The target was a 14-3-3 domain-containing protein.

Target sequence: MTETMLDCSDKVTESKVELVQLAKLAEQAERYDDMAESMKKVTEFGDELSNEERNLLSVAYKNVVGARRSSSRVLSSIEQKAEGEKKTKTKEYREKIESELRHISKGVLNLLDKFLIPKAGTPDSKVFYLKMKGDYYRYLAEISSGDELTDVVDKSQQSYQEAFGLNAANSSDLAWSYT

Starting nanobody (VHH), numbered sequentially along the chain: EVQLVESGGGLVQPGGSLRLSCAASGRITSIEAAAWYRQAPGKGRELVAGIFEGDVTLYADSVKGRFTISRDNAKNTLYLQMNSLRPEDTAVYYCVAFLRIYDEDRPGSTEFKLYWGQGTLVTVSS

This is the structural model for those sequences.
């Protein structure tokens, strides 16, 4: 007879399952910040993500960063046409949005580098995460200038090249064409 | 069931042009990223051009200015327009695509997979 058995409700399993369920609910509710936070926590358990979990993570962050990218483009257009105080205020708000975009993008790149890419066990998952890494460096490039722009463009290009199995030996042979 | 099929290869004189096509067939939601590779006789496979989200493109230095990658998402088709062809462009050209596909065992679900075509031969010779 055993009294010691009541870890049958594995906390790790329950917590992960609950977080995935919450992410699905958050998606239906169009609460993408909550969706992303849930999937970040799932990722931080350190296990390889299932196909479903990988899709949820991608959808969540695409929406979170996409809102900022869209806002940045709108504010840039308004700023370009504005004069005087309106231009100054618009610039301040655009810089706030760009700060959020930078924070979000760097957070995703950290999840990719620390948890996702090291655990990718199949060619399909490797391509998925390396393409995602290329995408988020590209989003940083959209709001960068000078030396930072050169750096993130190079990292984006390297990530895309690696996704399709290229060695970096000839990475300088490829030119970024952004349109 | 999901396939990439290249076409448009053939024999062409130096300075000529060819347009390669790569049609993706089967139950496909979208092309997420794609590329053209080539393999010349006695050489390894090399990236020629790639296309990514937002129609971001990459090209090998050896083809820059002469080749153009594009896609038609409505037709699930990739293209490689090859102009000013040279004998050193002689190779088997492969398309490769990272596709989002329907999961036949789980209706309503999708998955991501990498596919390669079988290749199409391009010969540039007098």

All structures and binding effects described here were computed rather than measured, and may be mistaken.

## Variant 1: Ala33→Arg

After Ala33→Arg in CDR1, the binder was predicted to hold the target far more loosely than the starting design did. Alanine had rested against target Phe164, whereas the arginine variant could not be placed reliably on the target. A long, charged side chain probably did not fit beside that aromatic ring.

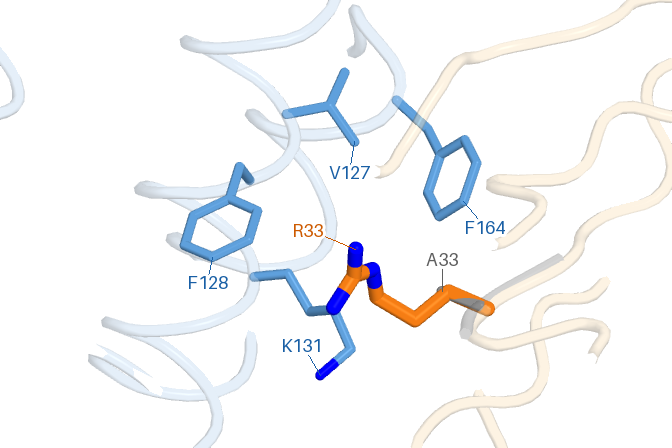
Ala33→Arg laid onto the earlier pose, with the old side chain gray, the new one orange, and target Val127, Phe128, Lys131 and Phe164 blue. Each close-up shows one of several predicted models, with close polar atoms joined by dashes; a bond that most other predictions lack is treated as absent in the text.

## Variant 2: Phe112→Asn

For Phe112→Asn in CDR3, predicted binding improved relative to the starting design, and the mutation was kept. Phenylalanine had lain against target Asn55 and Phe128; asparagine only grazed these and Lys131. The binder shifted, forming salt bridges from its Glu32 to target Lys62 and its Glu53 to target Arg69, while its Phe98 reached target Lys131. Removing the bulky ring may have let the rest of the interface settle better.

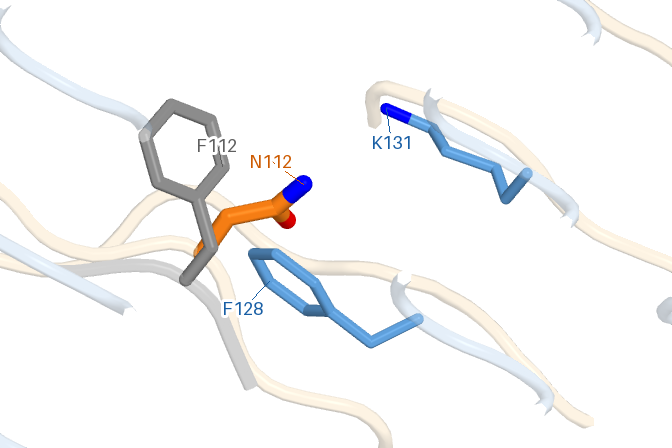
Phe112→Asn beside target Phe128 and Lys131, with the old binder laid onto the new pose.

## Variant 3: Asp103→Gly

The binder was changed by Asp103→Gly in CDR3, and modelled binding fell below that of the best design so far. Aspartate had hydrogen-bonded to target Asn55, while glycine made no lasting contact. Binder Arg106 also left target Leu56, and binder Ser109 lost its hydrogen bond to target Glu27, suggesting that glycine loosened the surrounding loop.

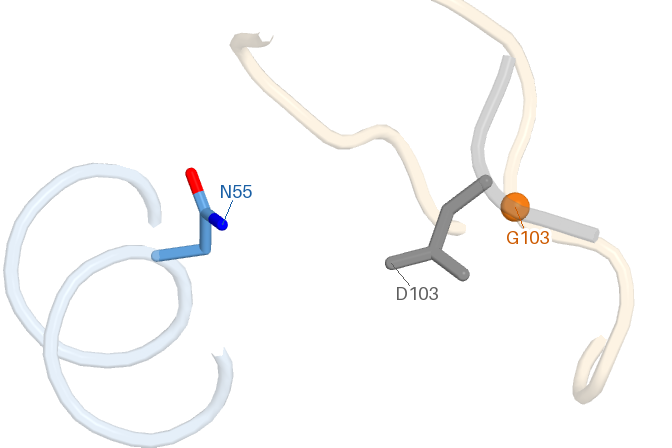
Asp103→Gly beside target Asn55.

## Variant 4: Thr110→Ser

Thr110→Ser in CDR3 was evaluated against the best design so far, and the prediction was strongly unfavorable. Threonine had only brushed target Asn55 and Val59, and serine still brushed Asn55. The larger losses lay elsewhere: binder Phe98 left target Lys131 and Phe164, and binder Arg100 left target Lys62. Threonine's branched side chain may have supported the loop's shape.

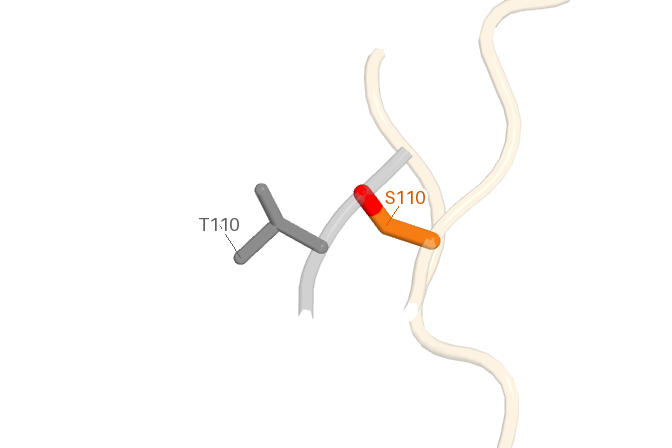
Close-up of Thr110→Ser in the binder.

## Variant 5: Ser109→His

Ser109→His in CDR3 seemed to hurt predicted binding badly compared with the best design so far. Serine's hydrogen bond to target Glu27 disappeared, histidine found no stable partner, and binder Arg100 lost contact with target Lys62. A small hydroxyl probably met the carboxylate in a way the larger ring could not.

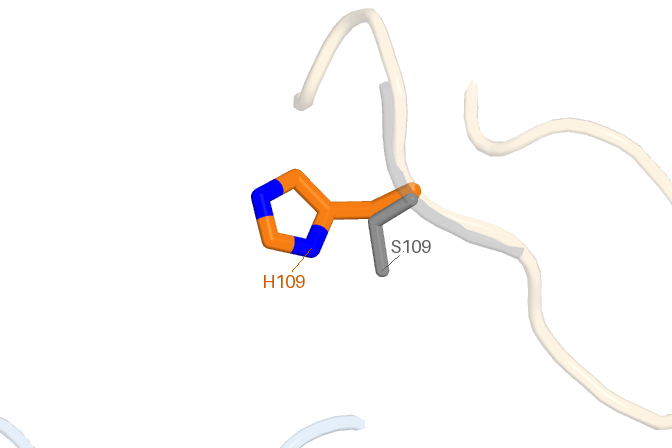
Ser109→His, with the old binder laid onto the new pose.

## Variant 6: Val56→Leu

After Val56→Leu in CDR2, the binder was predicted to grip more tightly than the best design so far, and the mutation was carried forward with Phe112→Asn. Valine had scarcely reached target Arg138, whereas leucine nestled among target Tyr160, Trp176 and Tyr178. Filling this aromatic patch apparently outweighed losing the salt bridge from binder Glu32 to target Lys62 and the contact from binder Val96 to target Phe164.

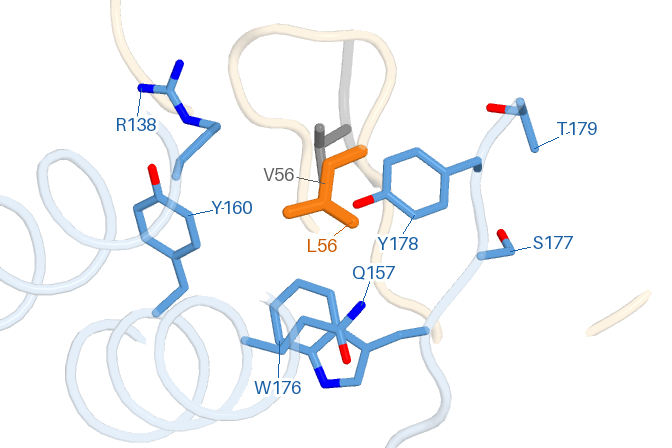
Val56→Leu among target Arg138, Tyr160, Trp176 and Tyr178.

## Variant 7: Glu53→Tyr

For Glu53→Tyr in CDR2, computed binding weakened sharply relative to the best design so far. Glutamate had formed salt bridges with target Arg69 and Arg138; with tyrosine, no dependable binding arrangement emerged. This basic patch likely favored a compact negative group over a large neutral ring.

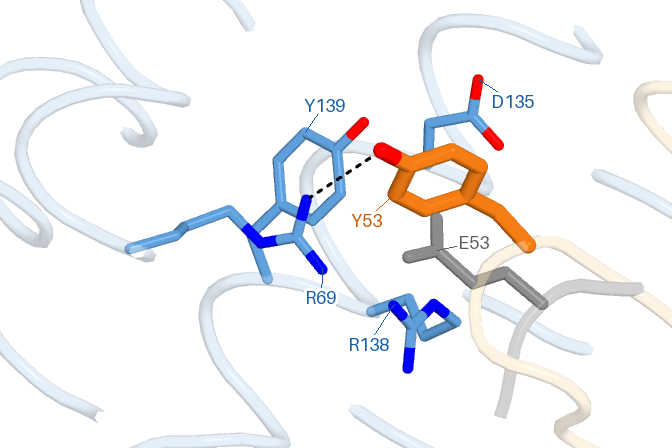
Glu53→Tyr near target Arg69, Asp135, Arg138 and Tyr139.

## Variant 8: Thr57→Val

The binder was changed by Thr57→Val in CDR2, with no net predicted effect against the best design so far, so threonine stayed. Both residues made a backbone-to-backbone hydrogen bond with target Ser177. Valine traded threonine's additional hydrogen bond for packing against target Ser177 and Thr179, and binder Glu53 lost its salt bridge to target Arg69. The preserved backbone pairing may explain the tolerance.

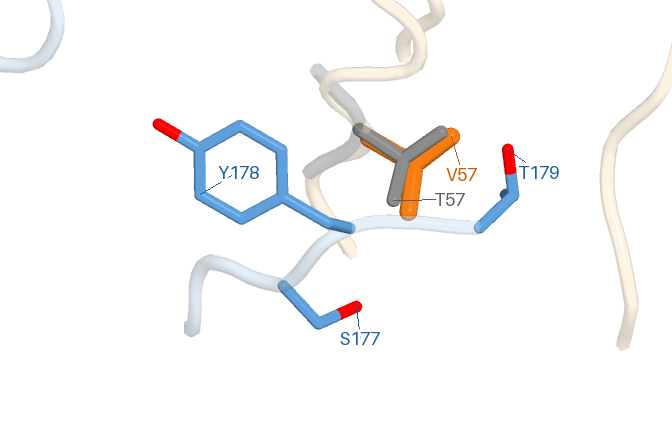
Thr57→Val alongside target Ser177, Tyr178 and Thr179.

## Variant 9: Leu56→Tyr

When binder Leu56→Tyr was assessed against the best design so far, the prediction was very unfavorable. Tyrosine kept contact with target Tyr160 and reached Arg138, but gave up Trp176 and Tyr178. The binder moved, separating its Leu58 from target Trp176 and its Phe98 from target Phe164. Taken with the valine result, this suggested a site with room for leucine but not for a long, rigid phenol.

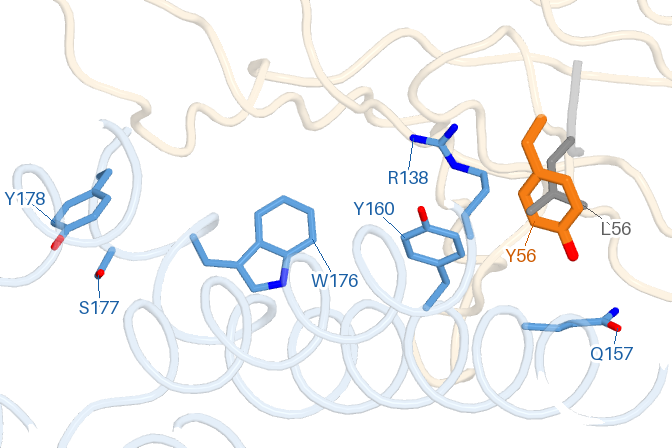
Leu56→Tyr among target Arg138, Tyr160, Trp176 and Tyr178.

## Variant 10: Thr110→Tyr

Thr110→Tyr appeared to damage modelled binding severely relative to the best design so far. Threonine had only skimmed target Val59, and tyrosine gained a hydrogen bond from its backbone to target Asn55. As with serine, however, binder Phe98 left target Phe164 and binder Arg100 left target Lys62. The same losses from smaller and larger replacements pointed to a structural role for threonine.

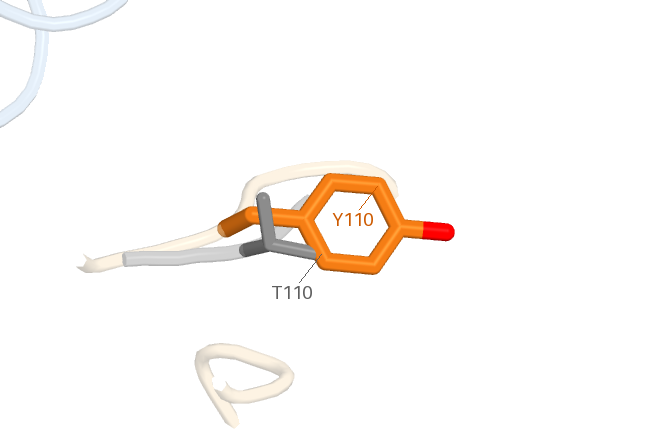
Thr110→Tyr, with the old binder laid onto the new pose.

## Variant 11: Ala33→Leu

After Ala33→Leu, the binder was expected to hold on more loosely than the best design so far. Leucine touched target Lys131 and Phe164 just as alanine had. Elsewhere, CDR3 gained hydrogen bonds to target Asn55, but binder Glu53 lost its salt bridge to target Arg69 and its packing against Arg138. As with arginine at this position, the added bulk probably disturbed a close fit.

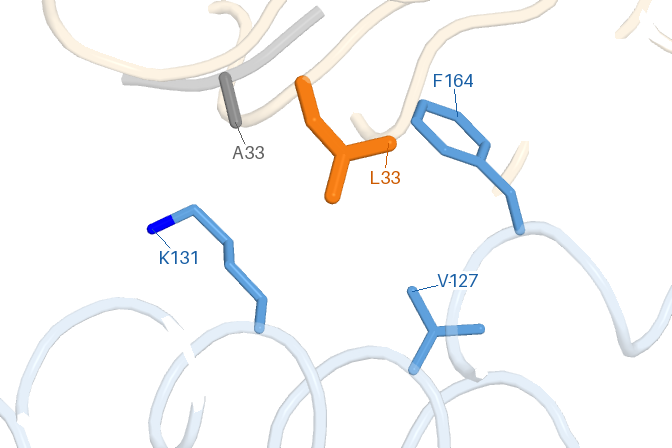
Ala33→Leu beside target Val127, Lys131 and Phe164.

## Variant 12: Phe98→Tyr

For Phe98→Tyr in CDR3, the computed call was much weaker binding than in the best design so far. Phenylalanine had sat among target Val127, Phe128, Lys131 and Phe164, and the tyrosine variant yielded no trustworthy placement. The added hydroxyl may have been crowded, or buried without a partner in these largely nonpolar surroundings.

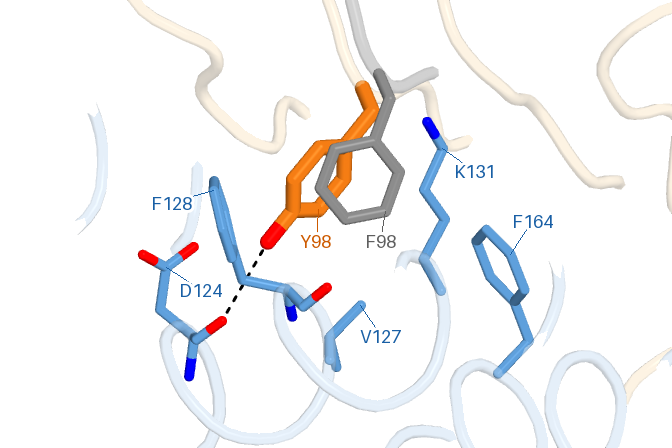
Phe98→Tyr among target Asp124, Val127, Phe128, Lys131 and Phe164.

## Variant 13: Leu58→Phe

The binder was changed by Leu58→Phe in CDR2, which impaired predicted binding relative to the best design so far. Leucine had leaned on target Leu174 and Trp176; phenylalanine met Gln161 instead. Contacts from binder Ala33 to target Lys131 and binder Phe98 to target Phe128 also went. The ring seemingly could not occupy leucine's hydrophobic niche.

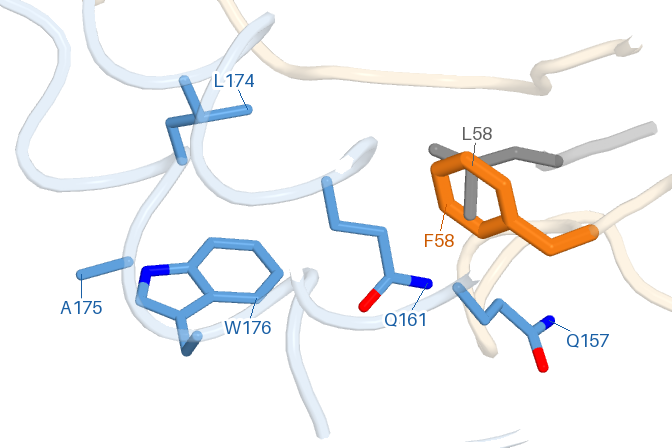
Leu58→Phe near target Gln161, Leu174 and Trp176.

## Variant 14: Phe52→Tyr

Phe52→Tyr in CDR2 was weighed against the best design so far, and the modelled effect was highly unfavorable. The ring still contacted target Tyr160 and Phe164 but no longer Trp176. That loss alone hardly explained so large a drop, though placing a hydroxyl in an aromatic cluster may have added a cost.

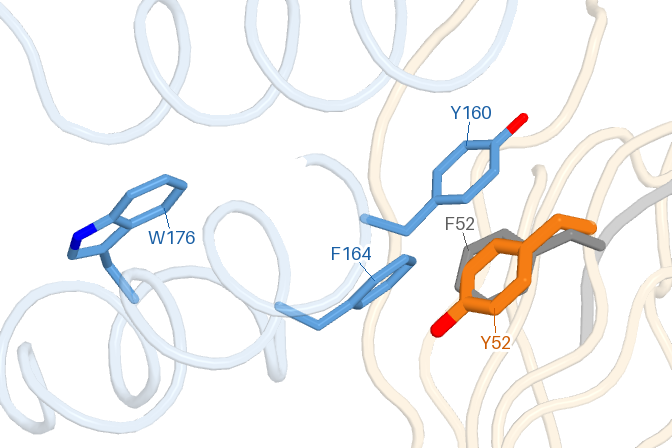
Phe52→Tyr beside target Tyr160, Phe164 and Trp176.

## Variant 15: Ile28→Val

Ile28→Val in CDR1 seemed to help predicted binding compared with the best design so far, and it was retained. Neither residue touched the target consistently. Binder Glu53 gained a backbone hydrogen bond to target Arg138 and contact with Tyr139, while binder Asn112 gained a hydrogen bond to target Lys131. The benefit was presumably indirect, perhaps through a change in how CDR1 sat against the other loops.

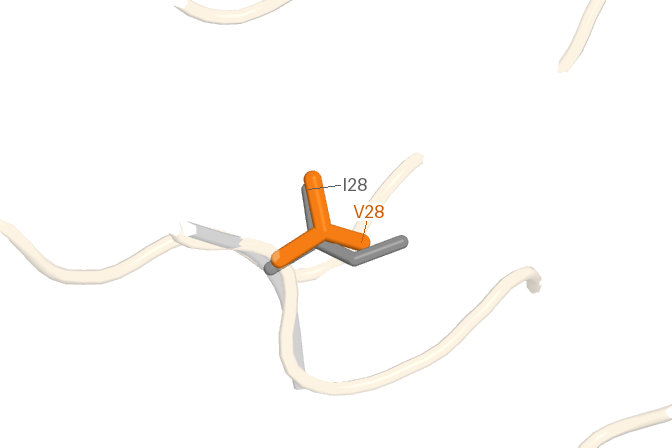
Close-up of Ile28→Val in the binder.

## Variant 16: Asp55→Gly

After Asp55→Gly in CDR2, the binder was predicted to hold on about as tightly as the best design so far, and aspartate stayed. Aspartate had made only glancing contact with target Thr179, whereas glycine hydrogen-bonded to it through the backbone. Binder Glu53 meanwhile lost its salt bridge to target Arg69 and its packing against Arg138 and Tyr139, so gains and losses may have cancelled.

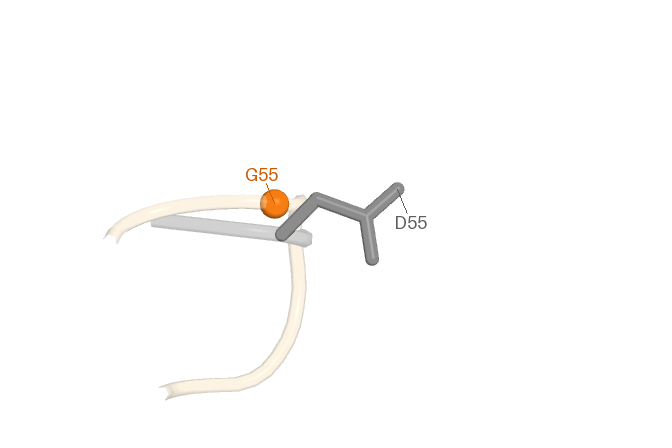
Close-up of Asp55→Gly in the binder.

## Variant 17: Leu58→Ile

For Leu58→Ile, predicted binding weakened greatly relative to the best design so far. Isoleucine kept contact with target Trp176 but exchanged Leu174 and Ala175 for Gln161, and binder Asn112 lost its hydrogen bond to target Lys131. Phenylalanine had also lost target Leu174, suggesting that this site depended on leucine's shape as well as its hydrophobicity.

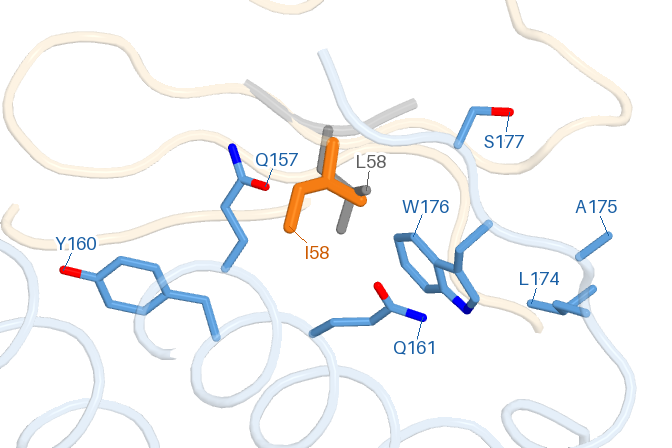
Leu58→Ile near target Gln161, Leu174, Ala175 and Trp176.

## The resulting design

The best design overall carried Ile28→Val + Val56→Leu + Phe112→Asn and was predicted, with a confidently modelled interface, to bind far better than the starting nanobody.

Its sequence: EVQLVESGGGLVQPGGSLRLSCAASGRVTSIEAAAWYRQAPGKGRELVAGIFEGDLTLYADSVKGRFTISRDNAKNTLYLQMNSLRPEDTAVYYCVAFLRIYDEDRPGSTENKLYWGQGTLVTVSS

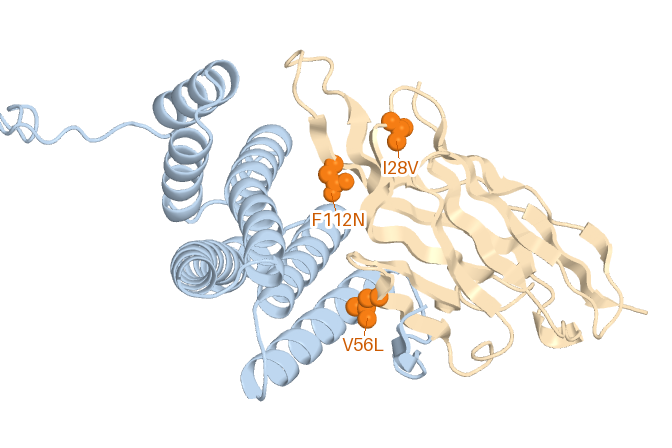
The whole final complex, with the target pale blue, the binder pale orange and the side chains that differ from the start as orange spheres.

## What the predictions favored

The predictions favored a closely fitted hydrophobic core. Binder Phe52 and Phe98 both met target Phe164, with a small Ala33 alongside. Leucine suited binder position 56, against target Tyr160, Trp176 and Tyr178, and position 58, against target Leu174 and Trp176. Binder residues 57 and 59 paired through their backbones with the target strand at Ser177 and Ala175, and position 57 accepted threonine or valine. Framework Tyr37 and Leu47 also contacted target Phe164 but were never varied.

Around that core, the models preferred an acidic binder Glu53 facing target Arg69 and Arg138, a small hydroxyl at binder 109 for target Glu27, and asparagine over phenylalanine at binder 112. Binder Val28, Asp103 and Thr110 were favored despite making no steady contact in the final complex.

The changes to avoid, by these predictions, were extra bulk at binder position 33, tyrosine at 52, 53, 56 or 98, and phenylalanine or isoleucine at 58. Even conservative swaps were costly in the core, and light contact with the target did not make a CDR3 residue safe to replace.